The target was a putative addiction module toxin.

Target sequence: MKTSGNKRYTIKYLKHVIKRNIPSLPEDIKPSIKEAIKEYLETDPIASGVSLRNRLKGYRRIRVGDYRIVYRVDTAKRIVTVVSIGHRDNIYNQAILDLLKR

Starting nanobody, numbered sequentially along the chain: EVQLVESGGGLVQPGGSLTLSCAASGFTISTAFMAWYRQAPGKKRELVAGILSDGDTYYADSVKGRFTISRDNAKNSVYLQMNSLRAEDTAVYYCAALRIDGEDGDWTTYWGQGTLVTVSS

A model of the two together, with the target as the first chain:
Amino acid sequence: MKTSGNKRYTIKYLKHVIKRNIPSLPEDIKPSIKEAIKEYLETDPIASGVSLRNRLKGYRRIRVGDYRIVYRVDTAKRIVTVVSIGHRDNIYNQAILDLLKR
Amino acid sequence: EVQLVESGGGLVQPGGSLTLSCAASGFTISTAFMAWYRQAPGKKRELVAGILSDGDTYYADSVKGRFTISRDNAKNSVYLQMNSLRAEDTAVYYCAALRIDGEDGDWTTYWGQGTLVTVSS
């Protein structure tokens, strides 16, 4: 991997991710979600995910099986903020509603 | 070693009340998201209530207004006060701790053994 960043990104989680999204995940998917955050979001969050559009413009997502991790990146501060984790069928509506309730 | 020990489960009539307790050891509960889950026969384990390190709380819609989560940092314990109990509240209740290192994004969930709550009419 070519790296302009020997530095890892710091991962932050919004409160609703901690108190609802992660605790509600099926136990069998949690290890894969954790691994994806460490392997992709800590190292290269721009290259690893795709940009979202419309109401989620400015956010990105990566896939983990049937699940999605929605996040934003501050490249200057090297911070990734995870804003939603959920099943592909409802993740984008979930993320929009959670962000509006901030 | 991290341990969570639940107590307070039992048989109660509809409309009754019960207090569940969870004593934690091996870590300081104020540094974790502490939660109660329940699992009824034939159903998935579901999140019931939780309390964040800063005291912010979460409740499932099905228990709002009836259940209250609290903690006592000095006793390193978490409680679930269950009021106005209904038959559908019958389940094994589990205390859980979600410990997250926000810098690394790493987390670990610890589970207690469970305590049975039966609400019988």

All structures and changes in binding were predicted by a computational model, not measured.

## Step 1: W107->Q

The substitution W107->Q exchanged a large aromatic side chain in the binder's third complementarity-determining region (CDR3) for a polar amide. The starting design, which served as the reference, could not be placed reliably on the target, so its contacts were unknown. The variant was predicted to bind worse and was set aside. Its placement was also uncertain, leaving no contacts to explain the result.

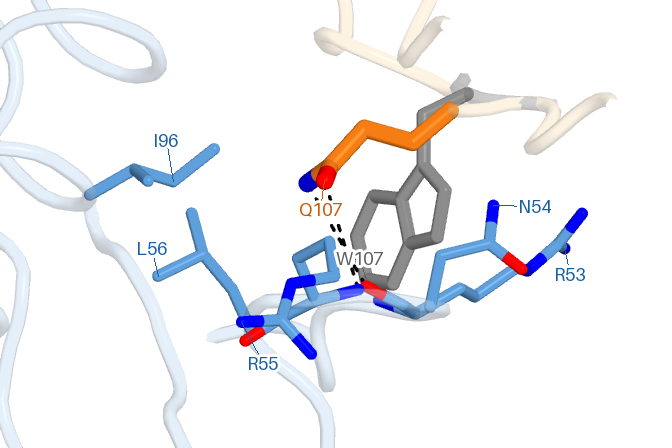
W107->Q near target R53, N54, R55, L56 and I96 (blue), with the old side chain gray, the new one orange and the old binder laid onto the new pose. Throughout, dashed lines are the polar contacts of just the one model drawn; a bond that most other predictions lack is treated as absent in the text.

## Step 2: L52->Q

In CDR2, L52->Q replaced a hydrophobic residue, whose partners were undetermined, with a polar one of similar size. The predicted effect was negative, and L52 was retained. A loss of nonpolar surface may have mattered, but the variant had no dependable pose in which to check this.

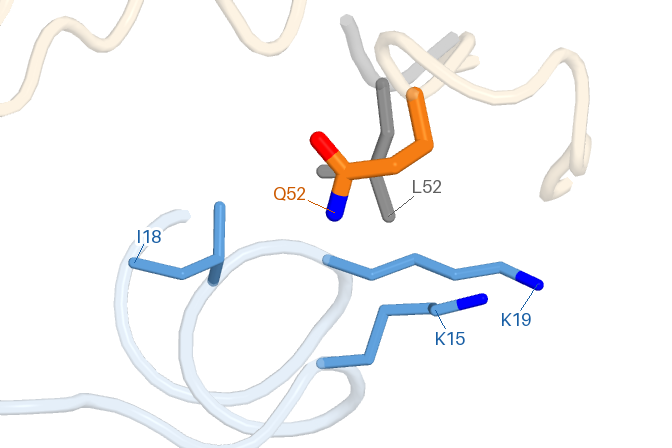
L52->Q with target K15, I18 and K19.

## Step 3: W107->E

W107->E put a negative charge in place of the CDR3 tryptophan, which had no assignable contacts. This substitution was expected to hurt, so the reference stood. The binding geometry remained unresolved, although the similar outcome with neutral glutamine suggested that charge was not the only issue.

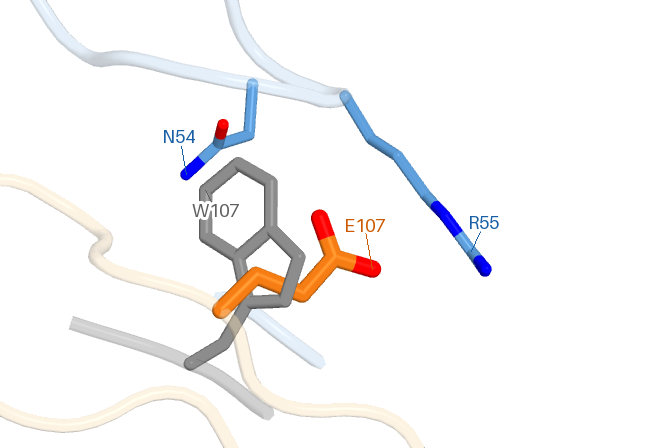
W107->E near target N54 and R55, with the old binder superimposed on the new pose.

## Step 4: F33->I

F33->I swapped an aromatic ring in CDR1, with unknown target neighbours, for a branched aliphatic group. The variant was predicted to bind worse than the reference and was dropped. It could not be positioned with confidence, but the result suggested that hydrophobicity alone was insufficient here.

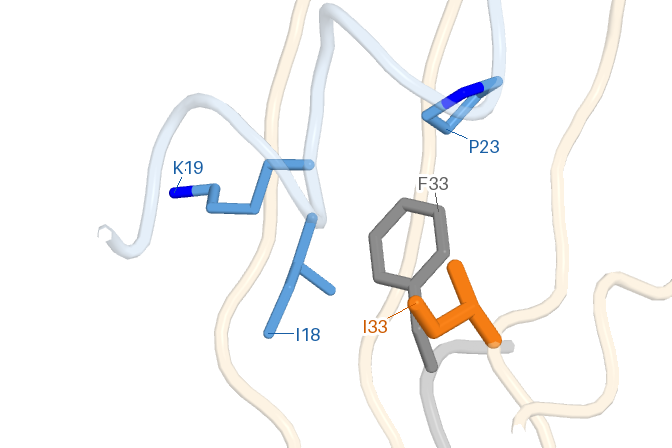
F33->I with target I18, K19 and P23.

## Step 5: W107->I + T108->D

W107->I + T108->D shrank one CDR3 side chain and made the next acidic. Neither original residue had established contacts. Together the substitutions had a negative predicted effect, and neither was kept. The pose was again unreliable, and their separate contributions could not be distinguished.

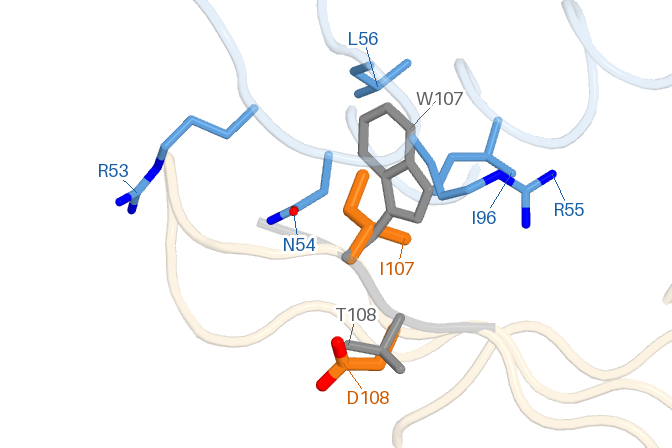
W107->I + T108->D near target R53, N54, R55, L56 and I96, with the old binder laid onto the new pose.

## Step 6: Y58->L + L98->D

Y58->L + L98->D removed an aromatic ring from CDR2 and introduced a carboxylate into CDR3. What the original residues touched was uncertain. The pair was expected to hurt binding and was discarded. Without a trustworthy pose, the decline could not be traced to either position.

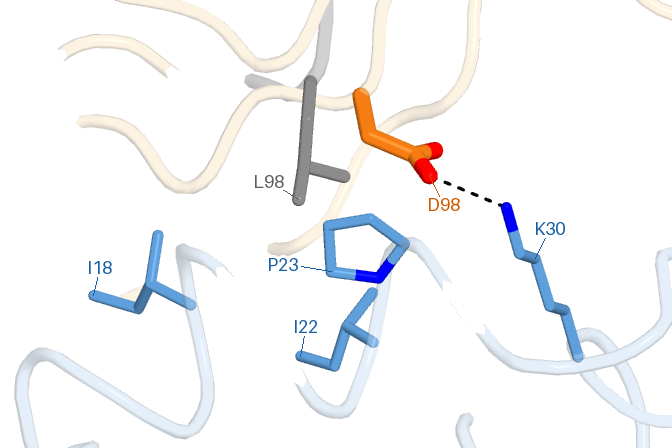
L98->D with target I18, I22, P23 and K30.

## Step 7: L52->D

L52->D placed a short acidic side chain at the CDR2 leucine, whose contacts were still undefined. The variant was predicted to bind worse, leaving the reference unchanged. No reliable interface emerged, though the glutamine and aspartate results both fitted a preference for a nonpolar residue.

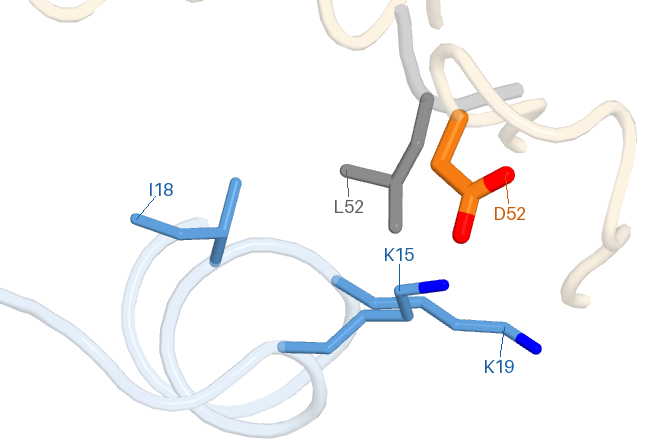
L52->D beside target K15, I18 and K19.

## Step 8: W107->V

W107->V kept this CDR3 position hydrophobic while greatly reducing its size. The tryptophan's partners in the reference remained unknown. The predicted effect was negative, and valine was not adopted. The variant's placement was doubtful, so a need for a larger side chain could only be conjectured.

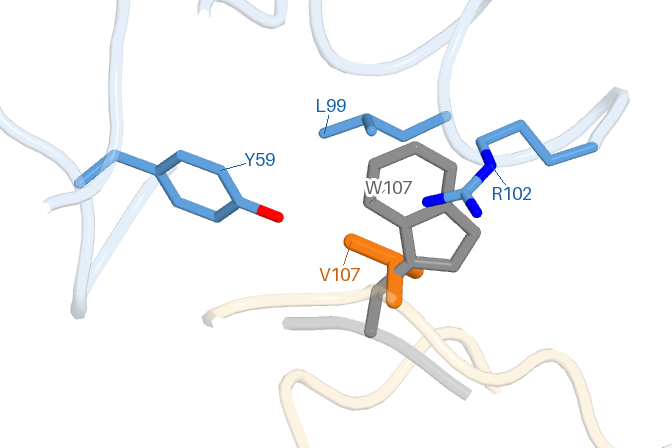
W107->V near target Y59, L99 and R102, with the old binder overlaid on the new pose.

## Step 9: D56->Y + W107->A

D56->Y + W107->A replaced a CDR2 acid with an aromatic residue and cut the CDR3 tryptophan back to a methyl group. Neither position had known contacts. The combination was predicted to bind worse and was not carried forward. Its pose was unresolved and neither substitution was isolated, although every variant lacking binder W107 had ranked below the reference.

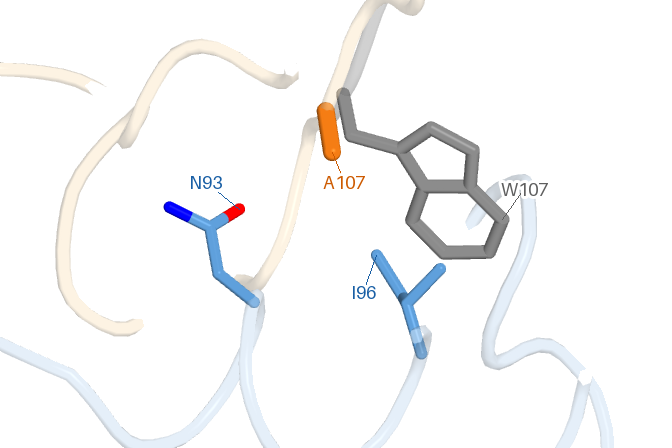
W107->A near target N93 and I96, with the old binder laid onto the new pose.

## Step 10: D104->T

D104->T exchanged a CDR3 carboxylate, with no assignable partners, for a small neutral side chain. The variant was predicted to bind far better and became the reference.

The binder could now be placed with confidence, and its T104 made only slight contact with target I11 and E42. Such marginal contacts did not account for so large a gain. Removing a negative charge near target E42 may have relieved repulsion, or threonine may have favored a more suitable loop conformation.

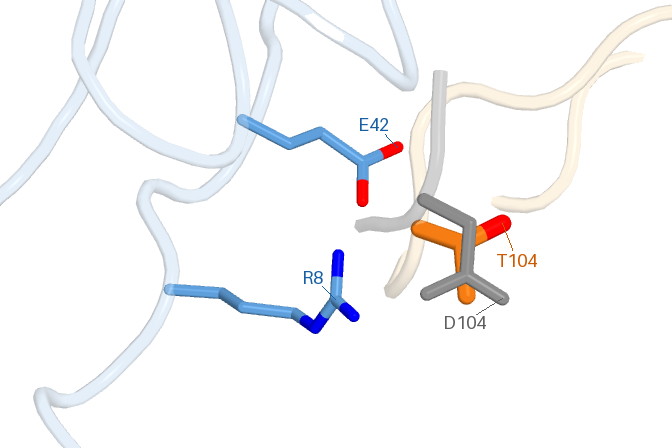
D104->T with target R8 and E42.

## Step 11: E103->R

On the reference carrying T104, E103->R reversed the charge of the adjacent CDR3 residue, which only grazed target T10. The predicted effect was positive, and R103 was carried forward with T104.

The arginine likewise only brushed target T10, so direct contacts did not explain the improvement. This was the second acid removed from the loop with a favorable result, which suggested a broader electrostatic or conformational effect.

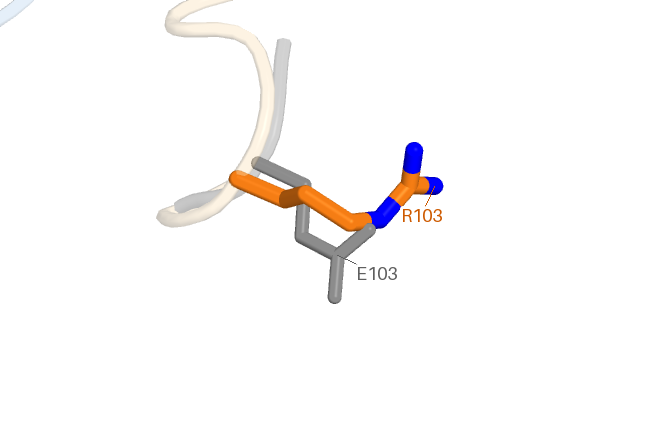
E103->R, with no target residue close enough to be drawn.

## Step 12: F33->T

F33->T introduced a small polar residue into CDR1, where the reference's phenylalanine lay against target I18, K19 and P23. The substitution was expected to hurt, and F33 stayed.

Binder T33 retained only a glancing contact with target I18, and binder L52 lost its packing against that same residue. A new hydrogen bond from binder T109 to target K30 evidently did not compensate. Threonine was probably too small to cover the helical surface that the ring had spanned.

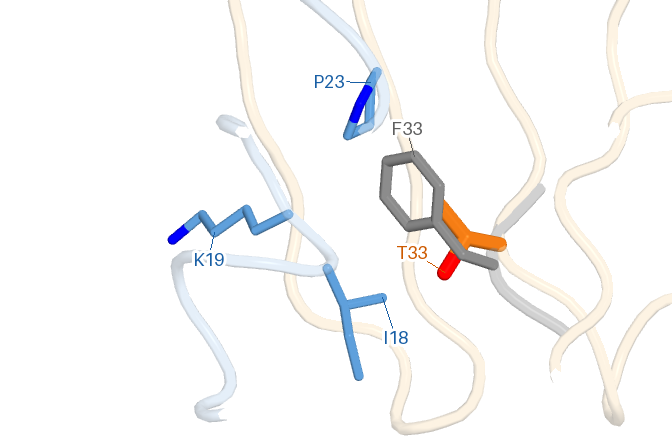
F33->T with target I18, K19 and P23.

## Step 13: L98->F

L98->F enlarged a CDR3 side chain that rested against target I22 and P23, while keeping it hydrophobic. The variant was predicted to bind far worse and was rejected.

The complex could no longer be modelled with confidence, so no new contacts could be assigned. A rigid aromatic ring may have fitted poorly into a space that accommodated the smaller, more flexible leucine.

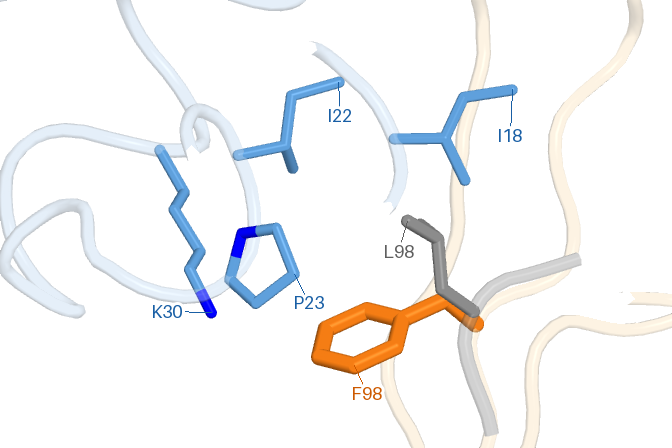
L98->F with target I18, I22, P23 and K30.

## Step 14: L98->R

L98->R replaced the same leucine, in contact with target I22 and P23, with a long cationic residue. The predicted effect was strongly negative, and the reference kept L98.

This variant also lacked a dependable pose. Burying a charge against isoleucine and proline is generally costly, and arginine shares phenylalanine's greater bulk. Both results, along with the earlier pair containing L98->D, were consistent with a need for a medium-sized nonpolar side chain.

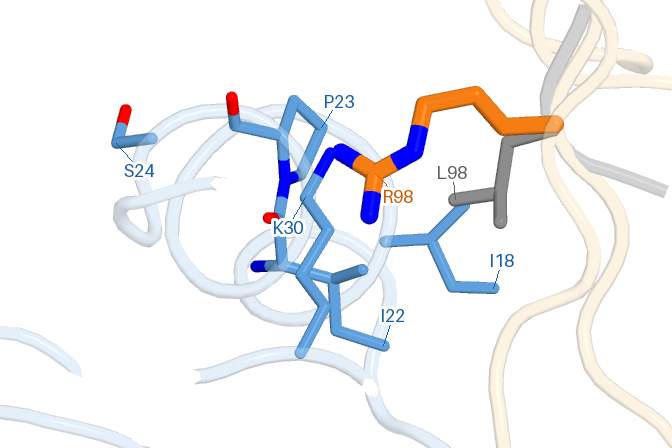
L98->R near target I18, I22, P23, S24 and K30, with the variant laid onto the earlier design's pose.

## Step 15: F33->D

F33->D put a short acid in place of the CDR1 ring that covered target I18, K19 and P23. This was expected to hurt binding greatly, and the variant was set aside.

Of those three target residues, binder D33 contacted only I18. Elsewhere, binder Y37 lost its hydrogen bond to the backbone of target P23, while binder L52 and Y58 lost their packing against target I18 and R20, respectively. Although target K19 offered an opposite charge, no salt bridge with D33 appeared. The ring had probably helped to seat the neighbouring binder residues as well.

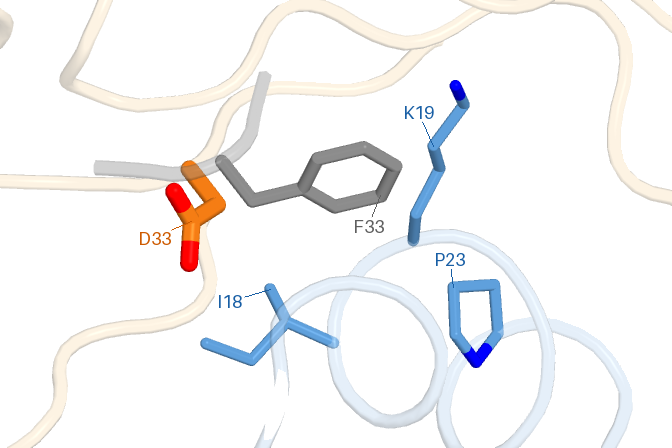
F33->D beside target I18, K19 and P23.

## Step 16: F33->W

F33->W substituted a larger, two-ring aromatic group for the phenylalanine lying across target I18, K19 and P23. The variant was predicted to bind much worse, so F33 was again retained.

Tryptophan touched the same three residues, and the contacts therefore offered no explanation. Its extra bulk may have strained the fit, since reaching the same partners does not ensure a complementary shape.

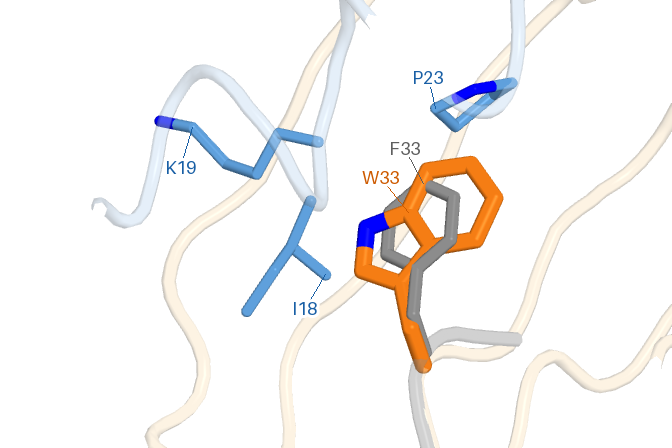
F33->W with target I18, K19 and P23.

## Step 17: F33->Y + T57->W

F33->Y + T57->W added a hydroxyl to the CDR1 ring and a large aromatic side chain to CDR2. In the reference, F33 contacted target I18, K19 and P23, whereas T57 scarcely reached target K19. The pair was predicted to bind better, and both substitutions entered the reference.

Binder Y33 preserved the ring's packing and added a hydrogen bond to the backbone of target K19. Binder W57 formed a hydrogen bond to the same lysine through its own backbone, so any benefit from its side chain may have been indirect. Tyrosine plausibly supplied a polar anchor while keeping phenylalanine's shape, but neither substitution was tested alone and the gain belonged to the pair.

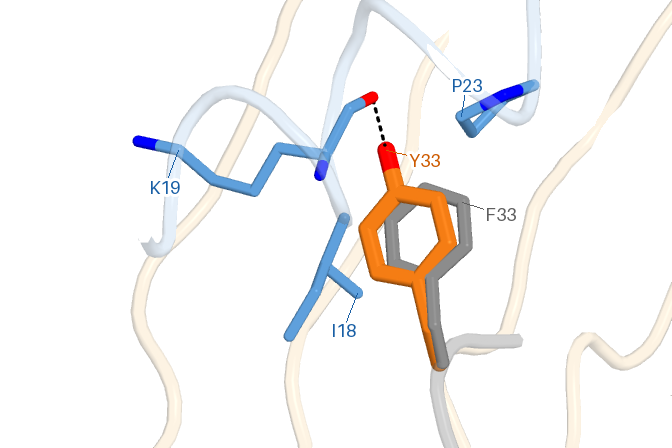
F33->Y with target I18, K19 and P23.

## Step 18: Y33->R + D54->E

Y33->R + D54->E made the CDR1 position cationic and lengthened a CDR2 acid by one methylene group. Binder Y33 had covered target I18, K19 and P23 and hydrogen-bonded to the K19 backbone, while binder D54 had formed a salt bridge with target K15. The predicted effect was large and negative, and neither substitution was kept.

The variant could not be placed reliably. Arginine may have sacrificed ring packing while bringing positive charge close to target K19, and glutamate may have altered the salt bridge's geometry. These possibilities could not be separated.

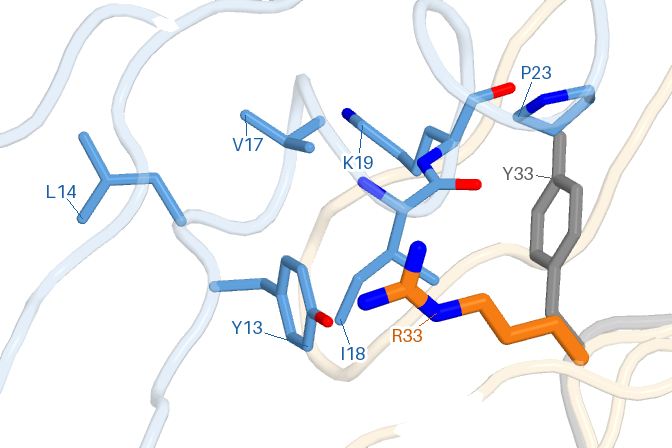
Y33->R near target Y13, L14, V17, I18, K19 and P23, with the variant superimposed on the earlier design's pose.

## Step 19: Y58->R

Y58->R introduced a positive charge into CDR2, where the tyrosine lay alongside target K19 and R20. The substitution was expected to hurt considerably, and Y58 was retained.

Binder R58 still contacted target R20 but no longer K19. Binder Y33 and Y37 lost their packing against target I18 and P23, respectively, and the backbone of binder W57 lost its hydrogen bond to target K19. An aromatic ring can lie along the aliphatic stems of lysine and arginine, whereas another cation was probably repelled, disturbing nearby contacts.

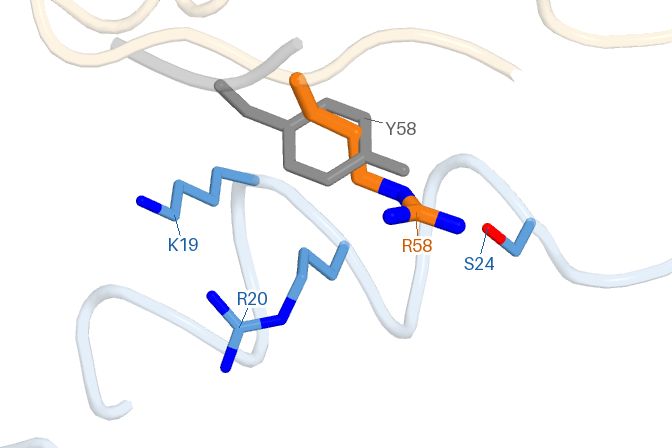
Y58->R with target K19, R20 and S24.

## Final design and interface preferences

The highest-ranked design was the variant from step 17. It carried F33->Y + T57->W + E103->R + D104->T and was predicted to bind far better than the starting design, with a confidently modelled interface.

Final sequence: EVQLVESGGGLVQPGGSLTLSCAASGFTISTAYMAWYRQAPGKKRELVAGILSDGDWYYADSVKGRFTISRDNAKNSVYLQMNSLRAEDTAVYYCAALRIDGRTGDWTTYWGQGTLVTVSS

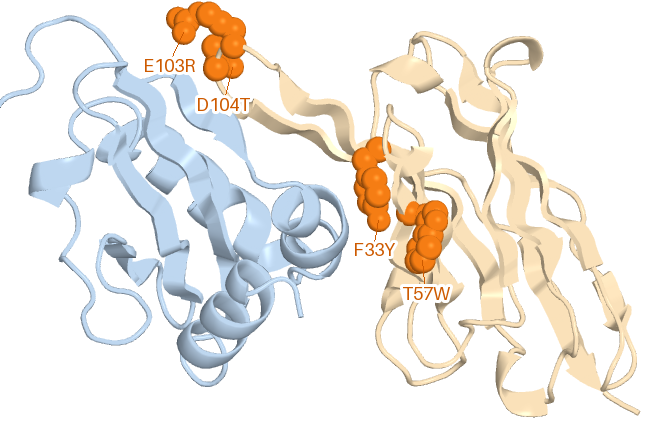
The whole final complex, with the target pale blue, the binder pale orange and the side chains that differ from the start shown as orange spheres.

The predictions favored closely fitted side chains over the helical patch formed by target I18, K19, I22 and P23. Binder position 33 suited a single aromatic ring, phenylalanine or tyrosine, with tyrosine ranking best in combination with W57. Position 98 suited leucine against target I22 and P23, as did position 52 against target K15, I18 and K19. The binder's framework also contributed, with Y37 and L47 meeting target P23 and W111 meeting target E27, although these positions were not varied.

The target's basic residues were matched by acidic and aromatic residues in CDR2. Binder D54 and D56 formed salt bridges with target K15 and K19, respectively, and binder Y58 lay against target K19 and R20.

In CDR3, binder W107 spanned target Y13, I22, K30, I33 and K34, hydrogen-bonding to Y13 through its side chain and to K34 through its backbone. This broad footprint argued for keeping tryptophan, though its replacements were all assessed without a reliable pose. Binder I100 contacted target Y13 and I18, and the backbone of binder G105 hydrogen-bonded to target Y13. At the edge of the interface, threonine at binder position 104 and arginine at 103 were preferred despite making little contact.

The predictions argued against acids at binder positions 103 and 104, polar residues at 52, a positive charge at 58, bulkier or charged residues at 98, and nonaromatic or oversized side chains at 33.